Engineer: What is the target, and where does the binder sit?

Analyst: It is a YCII-related domain-containing protein, and an antibody Fv sits against a mostly helical patch beside a strand. All structures and binding changes here are computed predictions, with none measured.

Engineer: The target sequence is: MYIVSLTYHRPLEEVDNHHAEHIAWLKQYFQEGIFIASGRKNPRTGGVILVKSIERARLDSILAQDPFTAVAHYEVTEVALTSASAGFEALTSV

The starting Fv, numbered sequentially along each chain, is: VH: QVQLVQSGAEVKKPGSSVKVSCKASGGTSGMYSISWVRQAPGQGLEYLGEVYNVDGVANYNKKFKGRVTITADKSTSTAYMELSSLRSEDTAVYYCARMDWGTGPDSEDKSYWGQGTMVTVSS VL: DVVMTQSPLSLPVTLGQPASISCRSSQSLLGKNGKNDLNWFQQRPGQSPRRLIYKASNRDSGVPDRFSGSGSGTDFTLKISRVEAEDVGVYYCMQDLVLPLTFGQGTKLEIK

Would heavy-chain Met31 to Phe with Pro105 to Ile likely compromise the hold on the target?

Analyst: Yes, the predicted hold weakens, so the starting Fv remains the working design. Met31, in CDR-H1, rests against target Ile23, Leu26, Lys27 and Phe30, a largely greasy patch suited to its flexible chain. Pro105, in CDR-H3, only grazes target Gln31 and Glu32. The variant has no reliable pose to explain the loss.

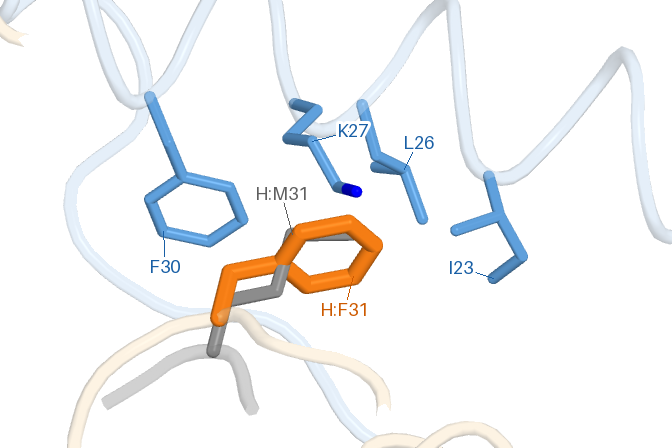
Heavy-chain Met31 to Phe, with the old side chain gray, the new one orange, and target Ile23, Leu26, Lys27 and Phe30 blue. Dashes in these pictures mark polar contacts in a single prediction; only those that persist from model to model count as bonds in the text.

Engineer: Does light-chain Asn33 to Ser cost us anything in binding?

Analyst: No cost; predicted binding holds. This CDR-L1 asparagine brushes target Gln31 and serine makes no lasting contact, so that touch seems dispensable. The change is not kept.

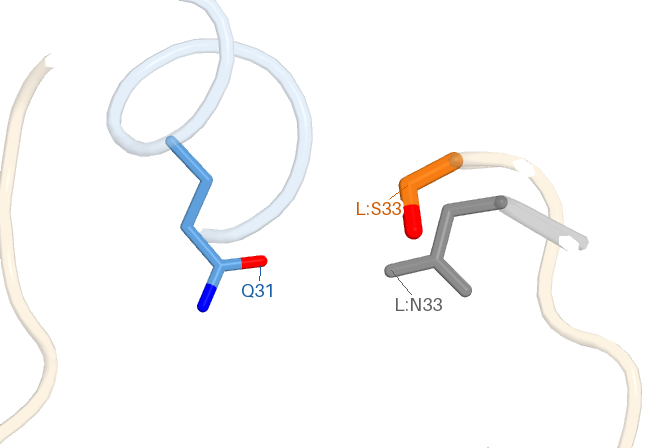
Light-chain Asn33 to Ser, near target Gln31.

Engineer: Do heavy-chain Gly102 to Leu and Gly104 to Asp, with light-chain Leu99 to Phe, confer improved recognition?

Analyst: No, modelled recognition worsens. Gly102 skims target Phe30 and Gln31, Gly104 hydrogen-bonds backbone to backbone with Phe30, and Leu99 grazes target Ala20. Replacing both glycines may distort CDR-H3, but the new pose is uncertain and no change is isolated.

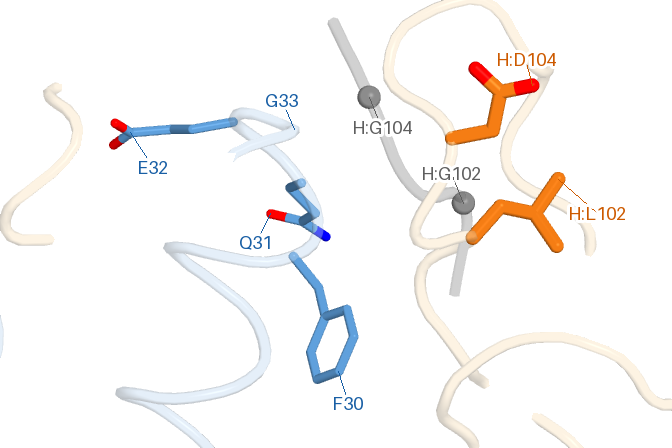
Heavy-chain Gly102 to Leu and Gly104 to Asp, near target Phe30 and Gln31.

Engineer: Would heavy-chain Met31 to Phe alone likely compromise the hold?

Analyst: Yes, it is predicted to, even with Pro105 intact. No dependable pose shows whether the ring inherits methionine's contacts. A rigid side chain may fit poorly in this version of the antibody.

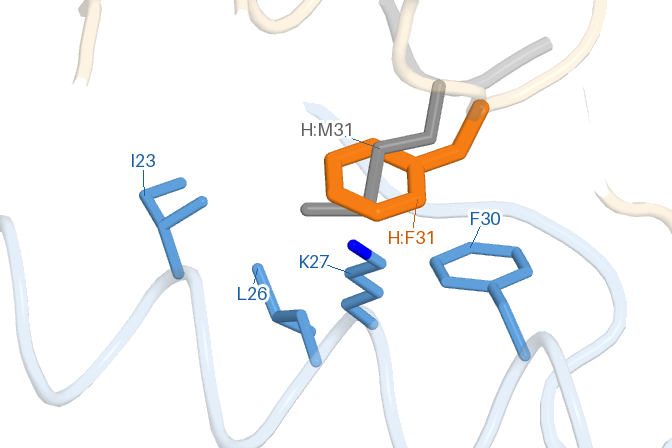
Heavy-chain Met31 to Phe, among target Ile23, Leu26, Lys27 and Phe30.

Engineer: Does heavy-chain Val57 to Arg cost us any binding?

Analyst: Yes, predicted binding drops. Val57, in CDR-H2, lies against target His19. The variant cannot be placed reliably, but a long, positive side chain may be unwelcome so near target Arg40.

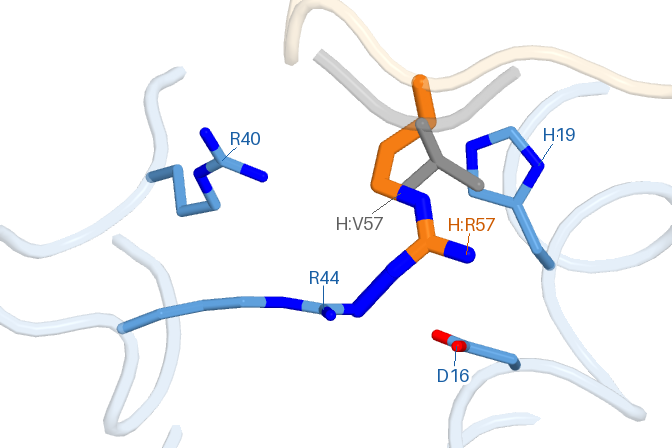
Heavy-chain Val57 to Arg, near target Asp16, His19, Arg40 and Arg44.

Engineer: Do heavy-chain Val54 to Leu, Asp55 to Trp and Asp109 to Leu improve recognition?

Analyst: No, computed recognition worsens. Val54 shares a backbone hydrogen bond with target Arg40. Asp55 presses against target His19 and Arg40, hydrogen-bonding to the histidine and, through its backbone, to the arginine. Asp109 just reaches target Gln31. The new contacts are unclear, though disrupting the Asp55 network is a plausible cause.

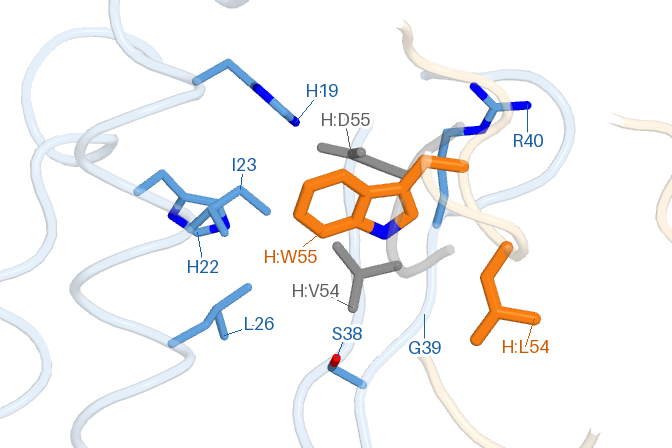
Heavy-chain Asp55 to Trp and Val54 to Leu, overlaid on the earlier pose near target His19 and Arg40.

Engineer: Would heavy-chain Asp55 to Leu and Gly102 to Asp, with light-chain Lys55 to Gln, likely loosen the hold?

Analyst: Yes, a looser hold is expected, with no trustworthy pose. Leucine cannot reproduce aspartate's hydrogen bond to target His19. Gly102 and Lys55 both lightly touch target Gln31, and their replacements may share the blame.

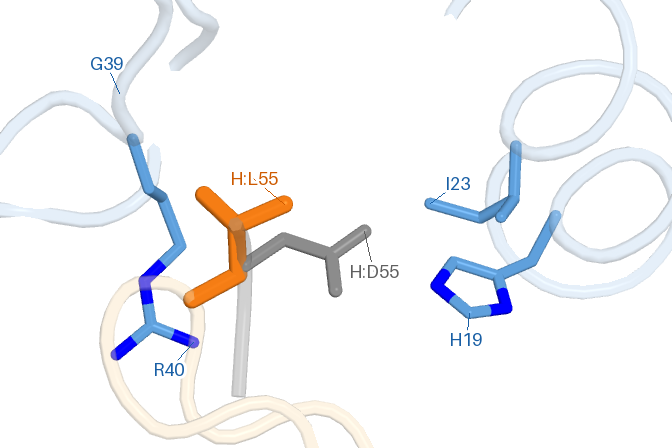
Heavy-chain Asp55 to Leu, overlaid on the earlier pose near target His19 and Arg40.

Engineer: Do heavy-chain Val54 to Ser, Gly104 to Trp and Pro105 to Arg cost us anything?

Analyst: Yes, modelled binding falls. Val54 and Gly104 supply backbone bonds to target Arg40 and Phe30 respectively. Such bonds depend on loop shape, which replacing glycine and proline could alter, though the new arrangement is unresolved.

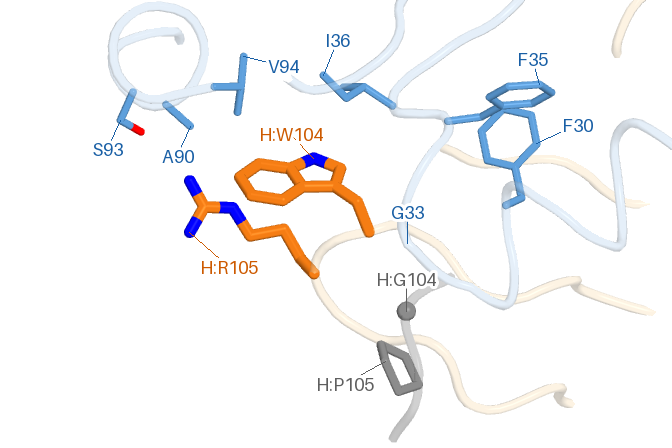
Heavy-chain Gly104 to Trp and Pro105 to Arg, near target Phe30, Gly33 and Phe35.

Engineer: Does heavy-chain Gly102 to His confer improved recognition?

Analyst: No, predicted recognition worsens. Glycine's faint contact with target Phe30 and Gln31 need not mean there is spare room. Histidine may crowd the loop, but no firm pose confirms that.

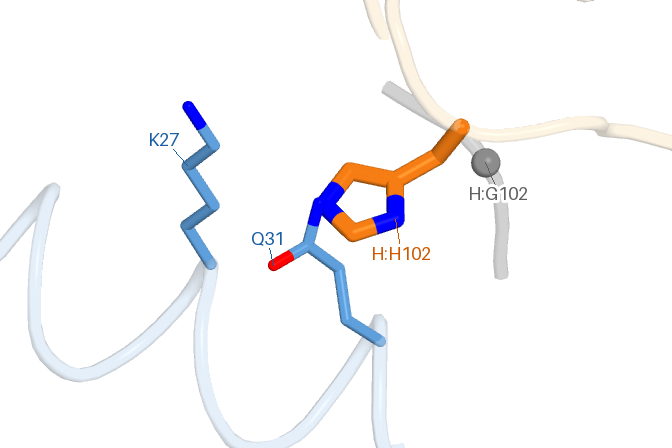
Heavy-chain Gly102 to His, overlaid on the earlier pose near target Lys27 and Gln31.

Engineer: Would heavy-chain Val57 to Lys with light-chain Leu99 to Ile likely compromise the hold?

Analyst: Yes, the computed hold weakens, and the fate of their contacts with target His19 and Ala20 is unknown. Lysine echoes arginine in suggesting that position 57 dislikes long, positive side chains, although this step does not isolate it.

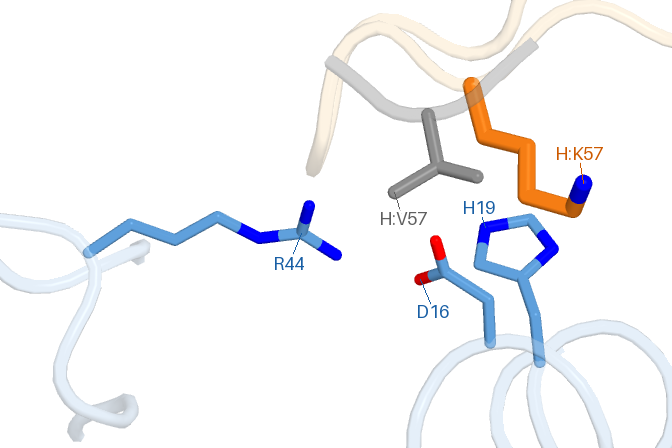
Heavy-chain Val57 to Lys, near target Asp16, His19 and Arg44.

Engineer: Do heavy-chain Met31 to Trp and Trp101 to Glu cost us any binding?

Analyst: No cost; predicted binding is about level. Trp31 covers methionine's patch, while Glu101 gives up tryptophan's packing against target Lys27. The pose shifts: heavy-chain Tyr52 meets target Ala20, Asp55 stops packing against target His19, and Gly104 loses its bond to target Phe30. Gains and losses may cancel, and the working design is still the starting Fv.

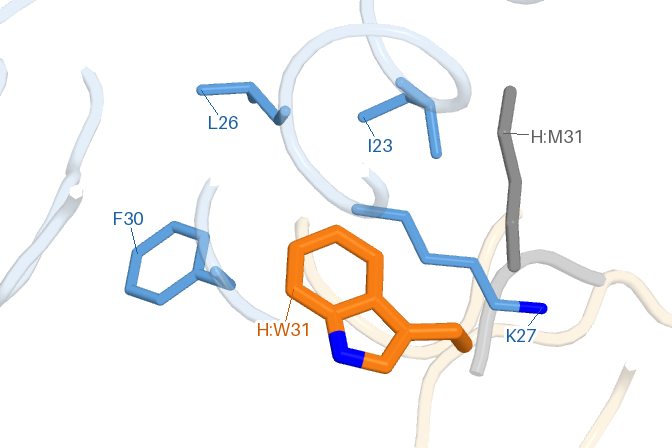
Heavy-chain Met31 to Trp, with the old binder overlaid on the new pose, near target Ile23, Leu26, Lys27 and Phe30.

Engineer: Do heavy-chain Gly102 to Ala and Ser111 to Ala, with light-chain Leu99 to Val, improve recognition?

Analyst: Yes, modelled recognition improves, and all three enter the working design. The contacts do not explain why. Ala102 still skims target Phe30 and Gln31, position 111 has no stable contact either way, and Val99 loses the touch on target Ala20. Alanine might steady CDR-H3, but no single change can take credit.

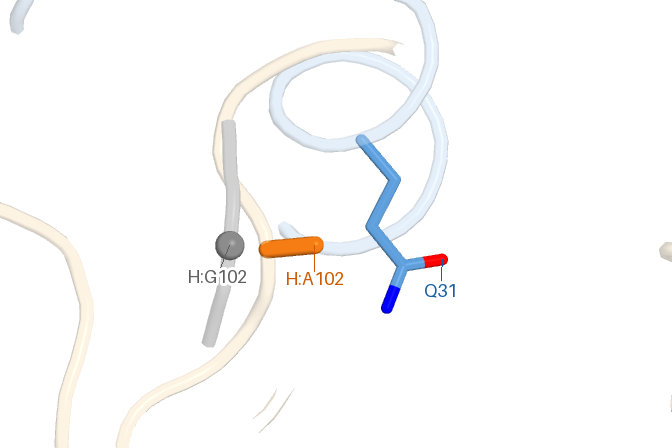
Heavy-chain Gly102 to Ala, beside target Gln31.

Engineer: Would heavy-chain Trp101 to Tyr, Ala102 to His and Thr103 to Trp likely compromise that hold?

Analyst: Yes, the predicted hold weakens. Tyr101 stays against target Lys27, while His102 loses contact. Thr103 leans on target Phe30; tryptophan adds Leu26, Lys27 and a backbone bond with Gln31. As the pose shifts, heavy-chain Val57 meets target Asp16, heavy-chain Asp109 forms a salt bridge with target Lys27, and light-chain Asn33 meets target Gln28. However, heavy-chain Met31 loses target Leu26, Lys27 and Phe30, suggesting that Trp103 competes for its patch.

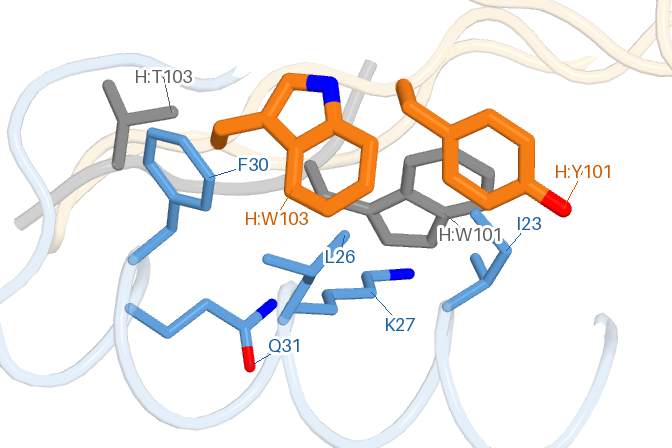
Heavy-chain Thr103 to Trp and Trp101 to Tyr, near target Leu26, Lys27, Phe30 and Gln31.

Engineer: Does heavy-chain Asp55 to Lys cost us anything?

Analyst: Yes, predicted binding falls sharply, leaving no credible pose. A short, negative hydrogen-bond acceptor becomes a long, positive chain, which probably breaks the bond to target His19 and repels Arg40.

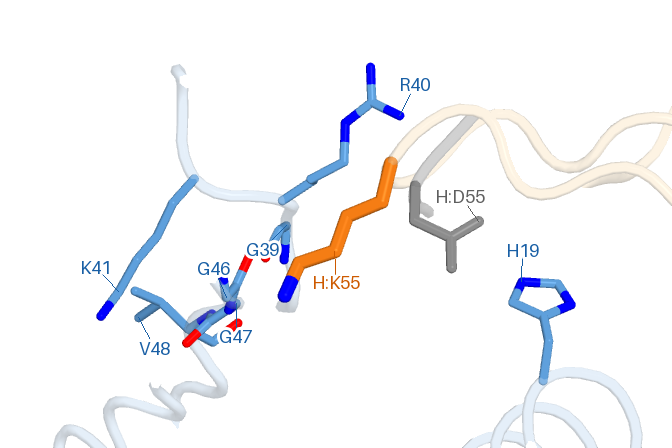
Heavy-chain Asp55 to Lys, overlaid on the earlier pose near target His19 and Arg40.

Engineer: Does heavy-chain Ala102 to His with light-chain Asn33 to Gln confer improved recognition?

Analyst: No, computed recognition is far worse. Ala102 only grazes the target, Asn33 has no stable contact, and the variant's placement is uncertain. Every variant with His102 fares worse, making it the likelier cause, though glutamine may contribute.

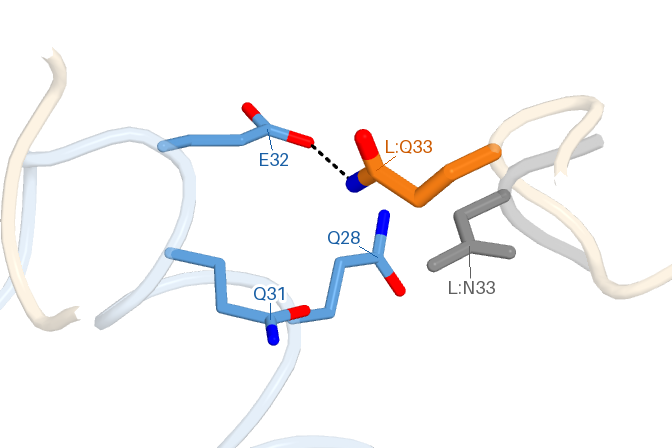
Light-chain Asn33 to Gln, near target Gln28, Gln31 and Glu32.

Engineer: Would heavy-chain Met31 to Phe likely compromise the hold of the current working design?

Analyst: Unlikely; the hold is predicted to tighten, and the change is kept. Phenylalanine contacts the same target Ile23, Leu26, Lys27 and Phe30, offering a broad nonpolar face. Since it hurts the starting Fv, its benefit appears to depend on one or more of heavy-chain Ala102, heavy-chain Ala111 and light-chain Val99. The contacts do not reveal how.

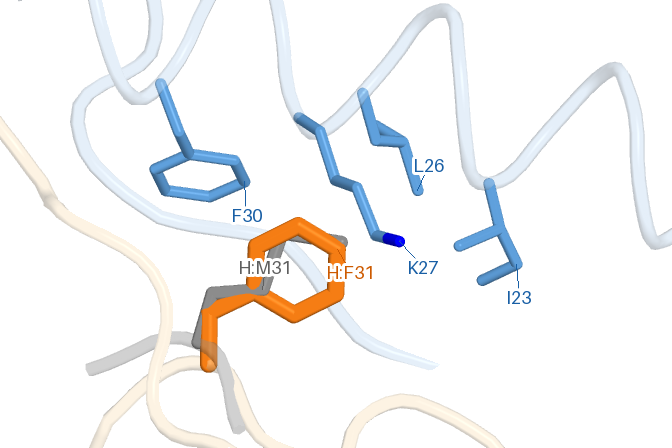
Heavy-chain Met31 to Phe, against target Ile23, Leu26, Lys27 and Phe30.

Engineer: Does heavy-chain Gly56 to Asp with light-chain Asn33 to Tyr cost us any binding?

Analyst: No, it brings a large predicted gain, and both are kept. Neither old residue has a stable contact. Tyr33 now lies against target Trp25 and Gln28, while Asp56 brushes target Arg40, perhaps adding charge attraction. Heavy-chain Val54 also gains packing against target Leu26, and light-chain Lys32 hydrogen-bonds to the backbone of target Gln65. The ring plausibly widens the interface, but the two changes share the result.

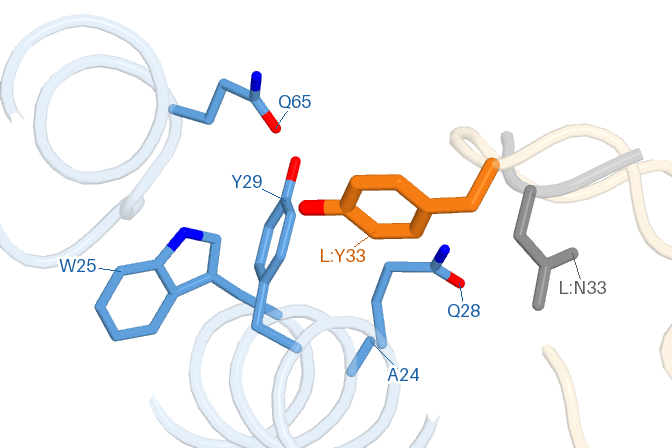
Light-chain Asn33 to Tyr, near target Trp25, Gln28 and Gln65.

Engineer: Which design comes out best overall?

Analyst: This working design, predicted to bind far better than the start. It carries heavy-chain Phe31, Asp56, Ala102 and Ala111, with light-chain Tyr33 and Val99, and its modelled interface is confident.

Its sequence is: VH: QVQLVQSGAEVKKPGSSVKVSCKASGGTSGFYSISWVRQAPGQGLEYLGEVYNVDDVANYNKKFKGRVTITADKSTSTAYMELSSLRSEDTAVYYCARMDWATGPDSEDKAYWGQGTMVTVSS VL: DVVMTQSPLSLPVTLGQPASISCRSSQSLLGKYGKNDLNWFQQRPGQSPRRLIYKASNRDSGVPDRFSGSGSGTDFTLKISRVEAEDVGVYYCMQDLVVPLTFGQGTKLEIK

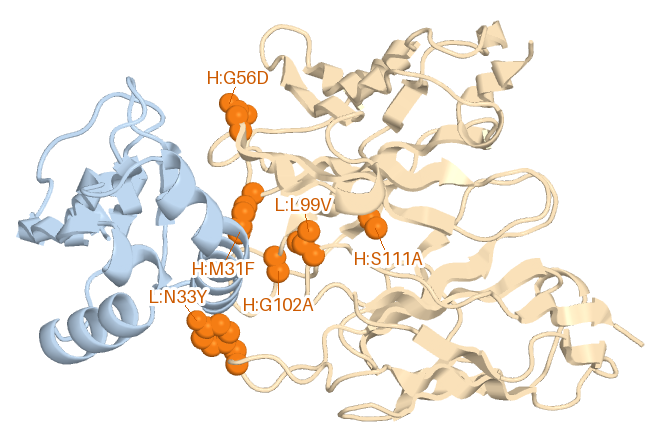
The final complex, with the target pale blue, the binder pale orange, and side chains differing from the start as orange spheres.

Engineer: What does this target want from a binder?

Analyst: The predictions favor a hydrophobic side chain at heavy-chain 31 against target Ile23, Leu26, Lys27 and Phe30, with phenylalanine preferred only in the later background. Around it, heavy-chain Tyr52 and Trp101 lay rings against target Lys27, and Gly104 bonds to the target backbone at Phe30 and Gln31. Near target His19 and Arg40, they favor heavy-chain Asp55 flanked by compact valines at 54 and 57. Heavy-chain Asp56 and light-chain Tyr33 are favored as a pair, putting an acid near target Arg40 and a ring on Trp25 and Gln28.

They disfavor positive charge at heavy-chain 55 or 57, losing Asp55, and histidine at heavy-chain 102. Other bulky replacements at heavy-chain 102 to 104 also look risky, though that evidence comes only from combined changes.